The target was a peptidase inhibitor family I36 protein from Streptomyces, or possibly one domain of it: MRTRSVLTALGASVALTLGAASGAGADVGPAAPFEDCKRGYICVYTGLNGTGVMQKWLGDDPNWLDGDKQFHGRVRSICNHGTEDPNNLETVLFYFQTNYRSYYASAGKDWCGNTQSDGSSVKLRSHKWVKA

The starting binder was an antibody Fv: VH: EVQLQESGPSLVKPSQTLSLTCSVTGDSILHGLWSWIRKFPGNKLEYMGYIIPGDETSYHPSLKSRISITRDTSKNQYYLQLNSVTTEDTATYYCASNPLDVWGAGTTVTVSS VL: DIVLTQSPATLSVTPGDSVSLSCRASQSVEDSLHWYQQKSHESPRLLIKYATIRASGIPSRFSGSGSGTDFTLSINSVETEDFGMYFCQQNYEDNSTFGGGTKLEIK

The predicted pose of the binder on its target:
Amino acid sequence: MRTRSVLTALGASVALTLGAASGAGADVGPAAPFEDCKRGYICVYTGLNGTGVMQKWLGDDPNWLDGDKQFHGRVRSICNHGTEDPNNLETVLFYFQTNYRSYYASAGKDWCGNTQSDGSSVKLRSHKWVKA
Amino acid sequence: EVQLQESGPSLVKPSQTLSLTCSVTGDSILHGLWSWIRKFPGNKLEYMGYIIPGDETSYHPSLKSRISITRDTSKNQYYLQLNSVTTEDTATYYCASNPLDVWGAGTTVTVSS
Amino acid sequence: DIVLTQSPATLSVTPGDSVSLSCRASQSVEDSLHWYQQKSHESPRLLIKYATIRASGIPSRFSGSGSGTDFTLSINSVETEDFGMYFCQQNYEDNSTFGGGTKLEIK
């Protein structure tokens, strides 16, 4: 269900959706899921429920493979902890390719969760902030 | 459970505009990717385009000059408008969510005089 | 446009047979290749996403393989309910395309 609108349809609190179901017996570490995704950021992770290697951005990134905020891995979880924006740019669109090509899904404000319900990963390479 | 339902005319005359509505229940269209696909006689499928958050759209290149996909989030509906139709636009039209795992039942549109 | 070529066009089999359906892309689509089943008078049903991942509720006799330009849908021990049309689709580009389909029919 990679291309399902799960990311946008759930809009759910991280703690309710993820800790009970996806992390059964496999939850690691003492921290709550996505604790390291600080306010203001969009964060992506190679692992489920905010684990593994993380990258984060305050703004848009048309190419995750260049610049100082690179991410070469596959994404298993995402957390949108963006703050209120004067232009209401609070939703993040994710794309399979660089330069905003081949749309995957969006994450609404305060949505944190796994990219696929079955725990599989997706290869994402750009993102931008938009109004919902 | 998410459900999609197409509605609109079953017969359209050449040179007119085909207008279809997809009504979505069980989920909000505010987020996500909302598509139109058509199936021609002979079982050929064509991806017509989509709309996503921010009201951004992407259209099949051959339709770009005459297609419009829009949404009304307050009604939880999205729309297809195809201008200047010809008999070649006769097809079964589907709305579908992204990924293409929830589809409407389809509505057959015939373009003829 | 990325052209997806499906072969064979028709595959006639007896229930219990195992079959493979081919989809070839005119250029690399990486793993952005999906498989659908469509039975008469029904809407398409997603079977396999991203080349290899079964969609929710799809029986384990369906499996997908391949990447880049060559993809295969395999059905192990075909059941009577499996007869119908099978389509591949790429969304590697925003201009998504479908293959021409393979008809799986009873021998």
């Amino acid at each position: 269900m990679r291309t399902r609108s799960v990311l946008t349809a759930l809009g759910a609190s991280v703690a309710l959706t993820l800790g009970a179901a996806s992390g059964a017996g496999a939850d690691v570490g003492p921290a709550a899921p996505f604790e390291d995704c600080k306010r203001g950021y969009i964060c992506v992770y190679t692992g489920l429920n905010g684990t593994g290697v993380m990258q984060k951005w305050l703004g848009d990134d048309p190419n995750w493979l260049d610049g100082d905020k690179q991410f070469h891995g596959r994404v298993r979880s995402i957390c949108n902890h963006g703050t209120e924006d004067p232009n209401n740019l609070e939703t993040v669109l994710f794309y399979f390719q660089t330069n905003y090509r081949s749309y995957y899904a969006s994450a609404g404000k305060d949505w944190c969760g796994n990219t696929q319900s079955d725990g599989s990963s997706v290869k994402l390479r750009s993102h931008k902030w938009v109004k919902a | 459970e998410v459900q999609l339902q197409e509605s609109g005319p079953s017969l359209v005359k050449p040179s007119q505009t085909l207008s279809l509505t997809c009504s979505v229940t069980g989920d909000s269209i505010l987020h996500g990717l909302w598509s139109w696909i058509r199936k021609f006689p002979g079982n050929k499928l064509e991806y017509m385009g989509y709309i996503i958050p921010g009201d951004e759209t992407s259209y099949h290149p051959s339709l770009k000059s005459r297609i419009s996909i829009t949404r009304d989030t307050s009604k939880n509906q999205y729309y297809l408008q195809l201008n200047s139709v010809t008999t070649e636009d006769t097809a079964t039209y589907y709305c579908a969510s992204n990924p293409l795992d929830v589809w409407g039942a389809g509505t057959t549109v015939t373009v003829s005089s | 446009d990325i052209v997806l070529t499906q072969s064979p066009a028709t595959l006639s089999v007896t229930p219990g047979d195992s079959v493979s359906l081919s989809c070839r892309a005119s250029q690399s689509v990486e793993d952005s290749l999906h498989w659908y089943q469509q039975k008469s008078h029904e809407s398409p049903r997603l079977l396999i996403k991203y080349a290899t991942i079964r969609a929710s509720g799809i029986p384990s006799r369906f499996s997908g393989s391949g990447s880049g330009t060559d993809f295969t849908l395999s059905i192990n021990s075909v059941e009577t309910e499996d007869f119908g049309m099978y389509f591949c689709q790429q969304n590697y580009e925003d201009n998504s395309t479908f293959g021409g389909g393979t008809k799986l029919e009873i021998k």

The site spanned several strands and their neighboring loops. Below, residues are numbered sequentially along each chain; those marked HC (heavy chain) or LC (light chain) belong to the binder, and unmarked ones to the target. Initially, the HC packed against L93, Y103 and A132 and formed a salt bridge to K128. The LC lay against the loop bearing F96, Q97 and S102, with salt bridges to R74 and K123. All structures and binding effects described here were computed, and none was measured in a laboratory. Each mutant was made from, and compared with, the baseline, meaning the best design up to that point.

HC P53Y, in CDR-H2, was predicted to bind far worse than the starting design. The proline had packed against L93 and A132. No reliable pose emerged with tyrosine, so the contacts could not show what had changed.

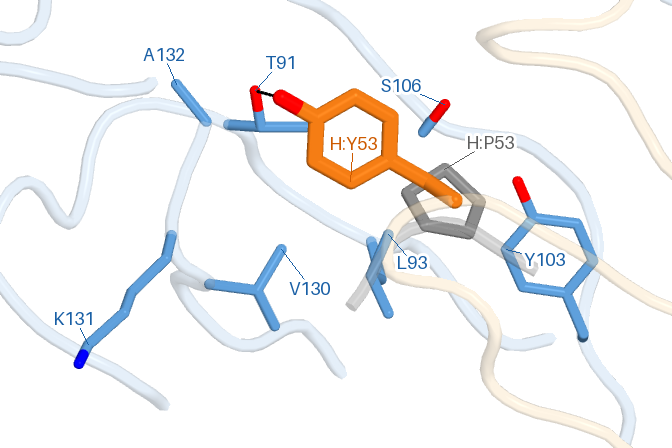
HC P53Y near target T91, L93, S106 and V130, with the old side chain in gray, the new one in orange and target residues in blue. Throughout, dashed lines are the polar contacts of just the one model drawn; the text goes by what most predictions agree on, which may be fewer bonds.

LC N91G, in CDR-L3, ranked better and became the baseline. The hydrogen bond to S102 survived, since it came from the backbone. The pose shifted, adding a salt bridge from LC K49 to D118 and packing of LC D94 against S102. Removing the side chain may have let the loop settle more comfortably.

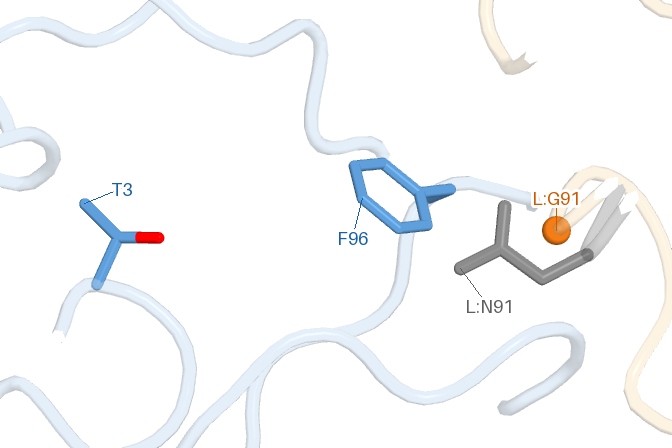
LC N91G with target T3 and F96.

The mutant combining HC H31K and LC S32V was predicted to bind better, and both substitutions were kept. In CDR-H1, the histidine had packed against T8 and T91, whereas the lysine only grazed S106. In CDR-L1, a serine with no stable contact gave way to a valine resting on F96, a natural nonpolar pairing. The binder also moved: LC Y50 gained Y104 and Q116, and LC I53 gained Q116, while the D118 salt bridge and two LC D94 contacts disappeared. Neither substitution could be credited alone.

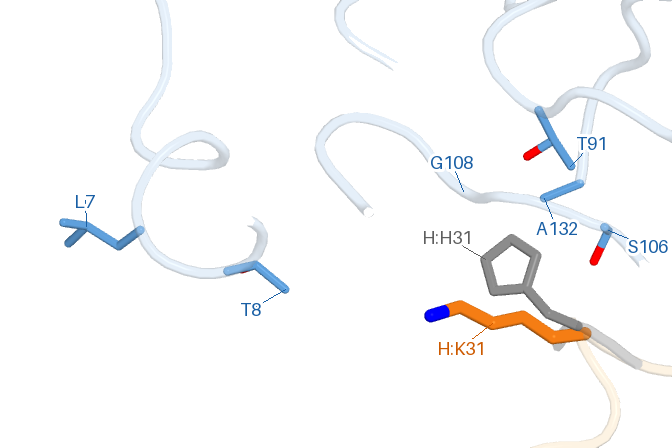
HC H31K with target T8, T91 and S106.

HC G54E ranked worse. The glycine had made a backbone-to-backbone hydrogen bond with K131; the glutamate also bonded to that backbone and packed against V130. However, the pose shifted, breaking hydrogen bonds from HC E56 to Y95 and from HC R71 to the A132 backbone. In this setting, the losses apparently outweighed the added packing.

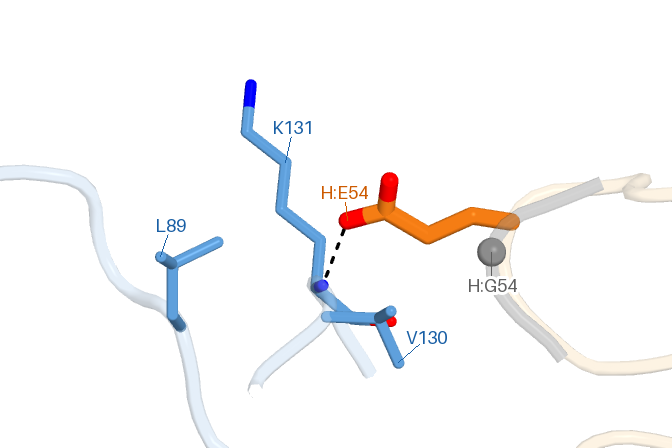
HC G54E with target L89, V130 and K131.

Predicted binding was also worse with HC P53W. Where proline now packed only against L93, tryptophan covered T91, L93, V130, K131 and A132 and bonded to the K131 backbone. Yet the hydrogen bonds of HC G54, HC E56 and HC R71 were lost, suggesting that the large ring had been accommodated at its neighbors' expense.

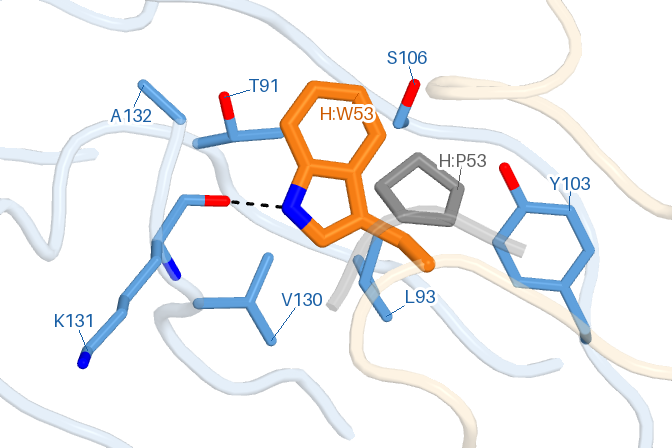
HC P53W with target T91, L93, V130, K131 and A132.

LC G91Y ranked below the baseline. The glycine by then only brushed F96 and S102. Tyrosine restored the backbone bond to S102, but its ring found no notable packing, and the shifted pose lost the bond from HC E56 to Y95. With glycine ahead of both asparagine and tyrosine, the position seemed to favor minimal bulk or a flexible backbone.

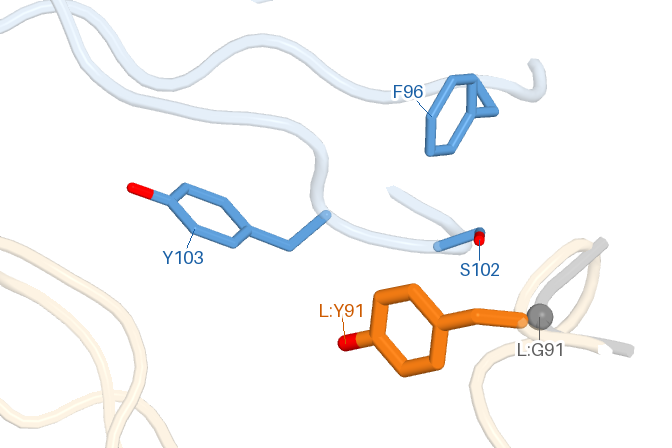
LC G91Y with target F96, S102 and Y103.

Together, HC K31N and LC Y50Q were predicted to bind far worse. Asparagine, like lysine, scarcely reached S106. In CDR-L2, however, the tyrosine had packed against F96, Y104 and Q116, and glutamine merely skimmed Q116, S121 and V122. LC I53 also lost Q116 and D118, and HC E56 lost Y95. Removal of the aromatic ring was the likelier cause, although it was not tested alone.

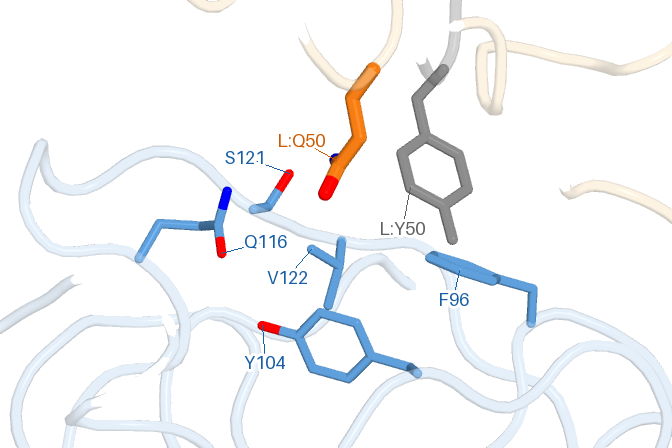
LC Y50Q with target F96, Y104 and Q116.

LC D31G, in CDR-L1, ranked better and was carried forward. It removed a salt bridge to R74, and the glycine made no lasting contact. In the altered pose, HC Y50 packed against Y103, and HC P99 and LC K49 against V14. The salt bridge may have been worth less than the freedom to reposition, as exposed charges are already well solvated by water.

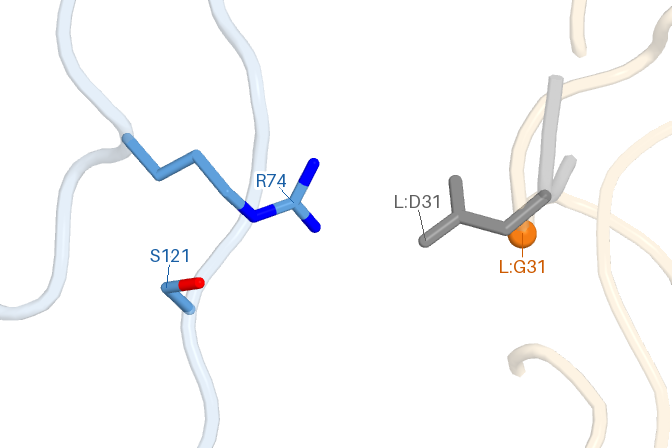
LC D31G with target R74 and S121.

HC N98H, in CDR-H3, left the ranking about the same and was not kept. Asparagine had lightly touched A12 and S13, and histidine did little more at Y104. Both V14 contacts and the packing of LC Y50 on F96 were lost, with no evident cost.

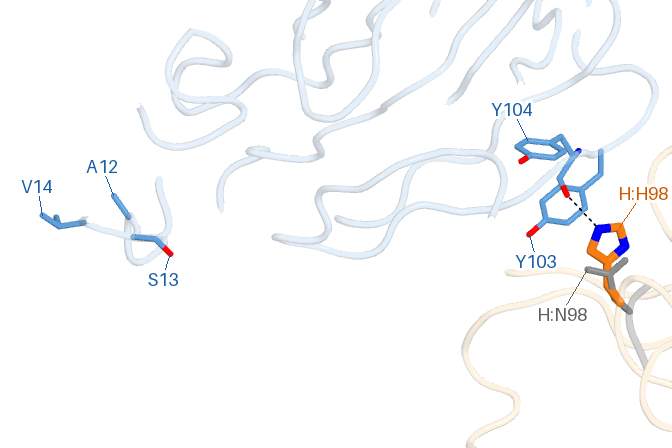
HC N98H with target A12, S13, V14 and Y104.

With HC I52Y, predicted binding was essentially unchanged, and the baseline stood. Isoleucine had packed against Y103; tyrosine kept that contact, reached L93 and Y95, and hydrogen-bonded to Y95. These gains may have been offset by the loss of the V14 contacts and of HC Y50 packing on Y103.

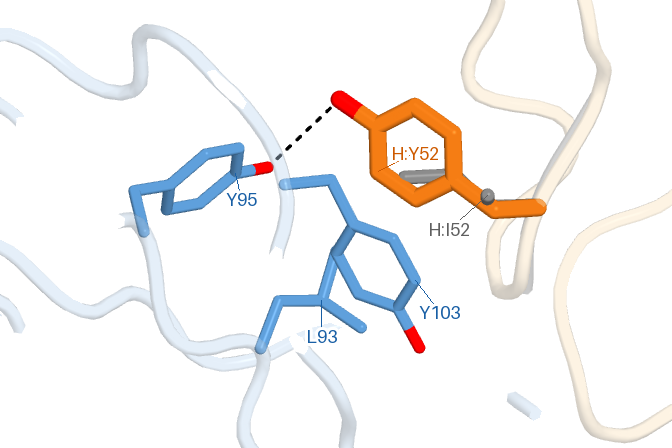
HC I52Y with target L93, Y95 and Y103.

LC E30D ranked level with the baseline and was not adopted. Glutamate had packed against and formed a salt bridge with K123, while the shorter aspartate paired with R74 instead. HC P99 lost V14 and LC Y50 lost F96. Either basic residue seemed an adequate partner for an acid here.

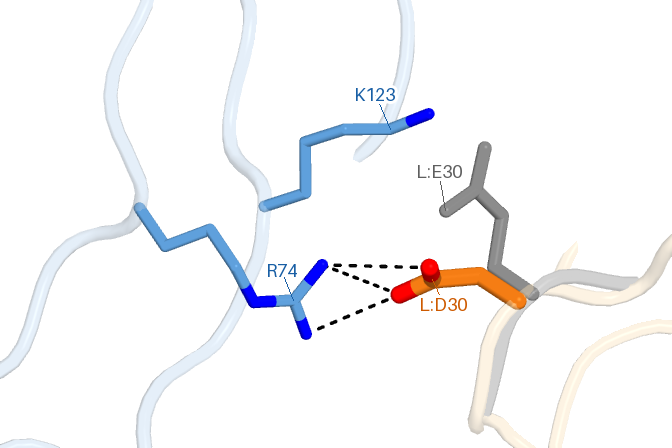
LC E30D with target R74 and K123.

HC P53Y combined with HC G54E was predicted to bind better, giving a new baseline. Tyrosine extended the proline's L93 contact to T91, S106 and V130 and hydrogen-bonded to S106, suiting a surface of mixed nonpolar and hydroxyl groups. Glutamate packed against V130 and, like glycine, bonded to the K131 backbone. The V14 contacts and HC Y50 packing on Y103 were lost as the pose moved. Each substitution had ranked worse alone, so the two may have reshaped the loop cooperatively, though the intervening baseline changes could also have mattered.

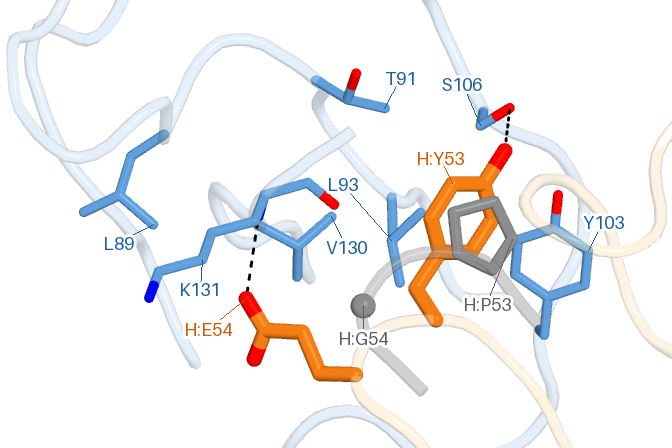
HC P53Y and HC G54E with target T91, L93, S106, V130 and K131.

The mutant carrying HC G32R and HC I52V ranked far worse. Neither glycine nor arginine at HC 32 held a contact, and the shorter valine lost isoleucine's packing on Y103. LC D94 gained a contact with R101. The missing packing plausibly contributed, but an indirect effect of the bulky arginine could not be excluded.

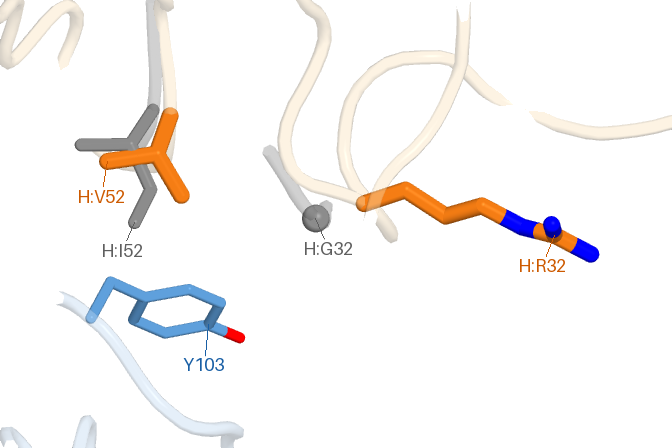
HC I52V and HC G32R with target Y103, the old binder laid onto the new pose.

Pairing HC Y53N with LC Y50V gave far worse predicted binding. It removed one ring from the surface around L93 and S106 and another from F96, Y104 and Q116. The mutant could not be placed with confidence, and the two effects could not be separated.

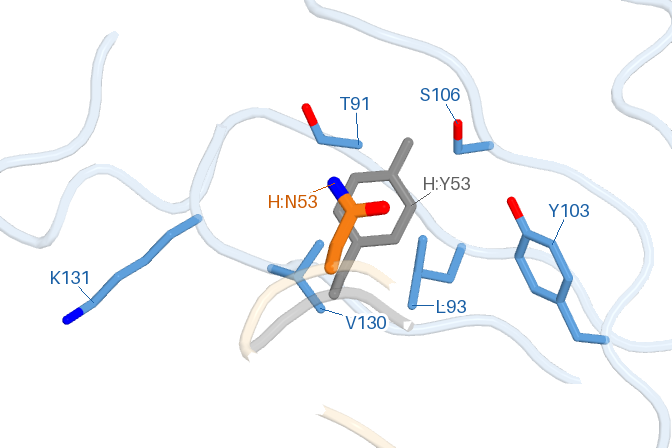
HC Y53N with target T91, L93, S106 and V130.

The best design overall carried HC H31K, P53Y and G54E with LC D31G, S32V and N91G. It ranked far better than the start and had a confidently predicted interface.

Its sequence was: VH: EVQLQESGPSLVKPSQTLSLTCSVTGDSILKGLWSWIRKFPGNKLEYMGYIIYEDETSYHPSLKSRISITRDTSKNQYYLQLNSVTTEDTATYYCASNPLDVWGAGTTVTVSS VL: DIVLTQSPATLSVTPGDSVSLSCRASQSVEGVLHWYQQKSHESPRLLIKYATIRASGIPSRFSGSGSGTDFTLSINSVETEDFGMYFCQQGYEDNSTFGGGTKLEIK

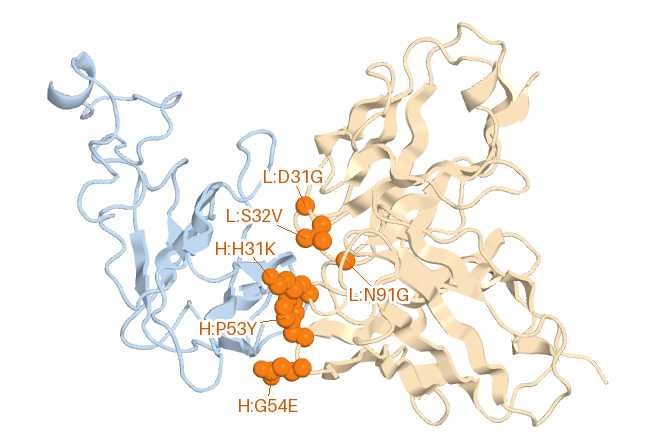
The whole final complex, with the target in pale blue, the binder in pale orange and side chains that differ from the start as orange spheres.

Overall, the predictions favored covering two patches on this target. On the strands around T91, L93, S106 and V130, they favored tyrosine at HC 53 together with glutamate at HC 54, with isoleucine or tyrosine at HC 52 reaching nearby Y103. Around F96, Y104 and Q116, the best designs had an aromatic ring at LC 50 and valine at LC 32. Glycine was preferred at LC 31 and LC 91, and either acid served at LC 30. The salt bridge from HC E56 to K128 and CDR-L3 backbone bonds to Q97 and S102 were present in both the starting and final designs. The predictions argued against bulk at LC 91 and against enlarging HC 53 or HC 54 alone. Mutants that shrank LC Y50, HC Y53 or HC I52 also ranked far worse, although each carried a second substitution.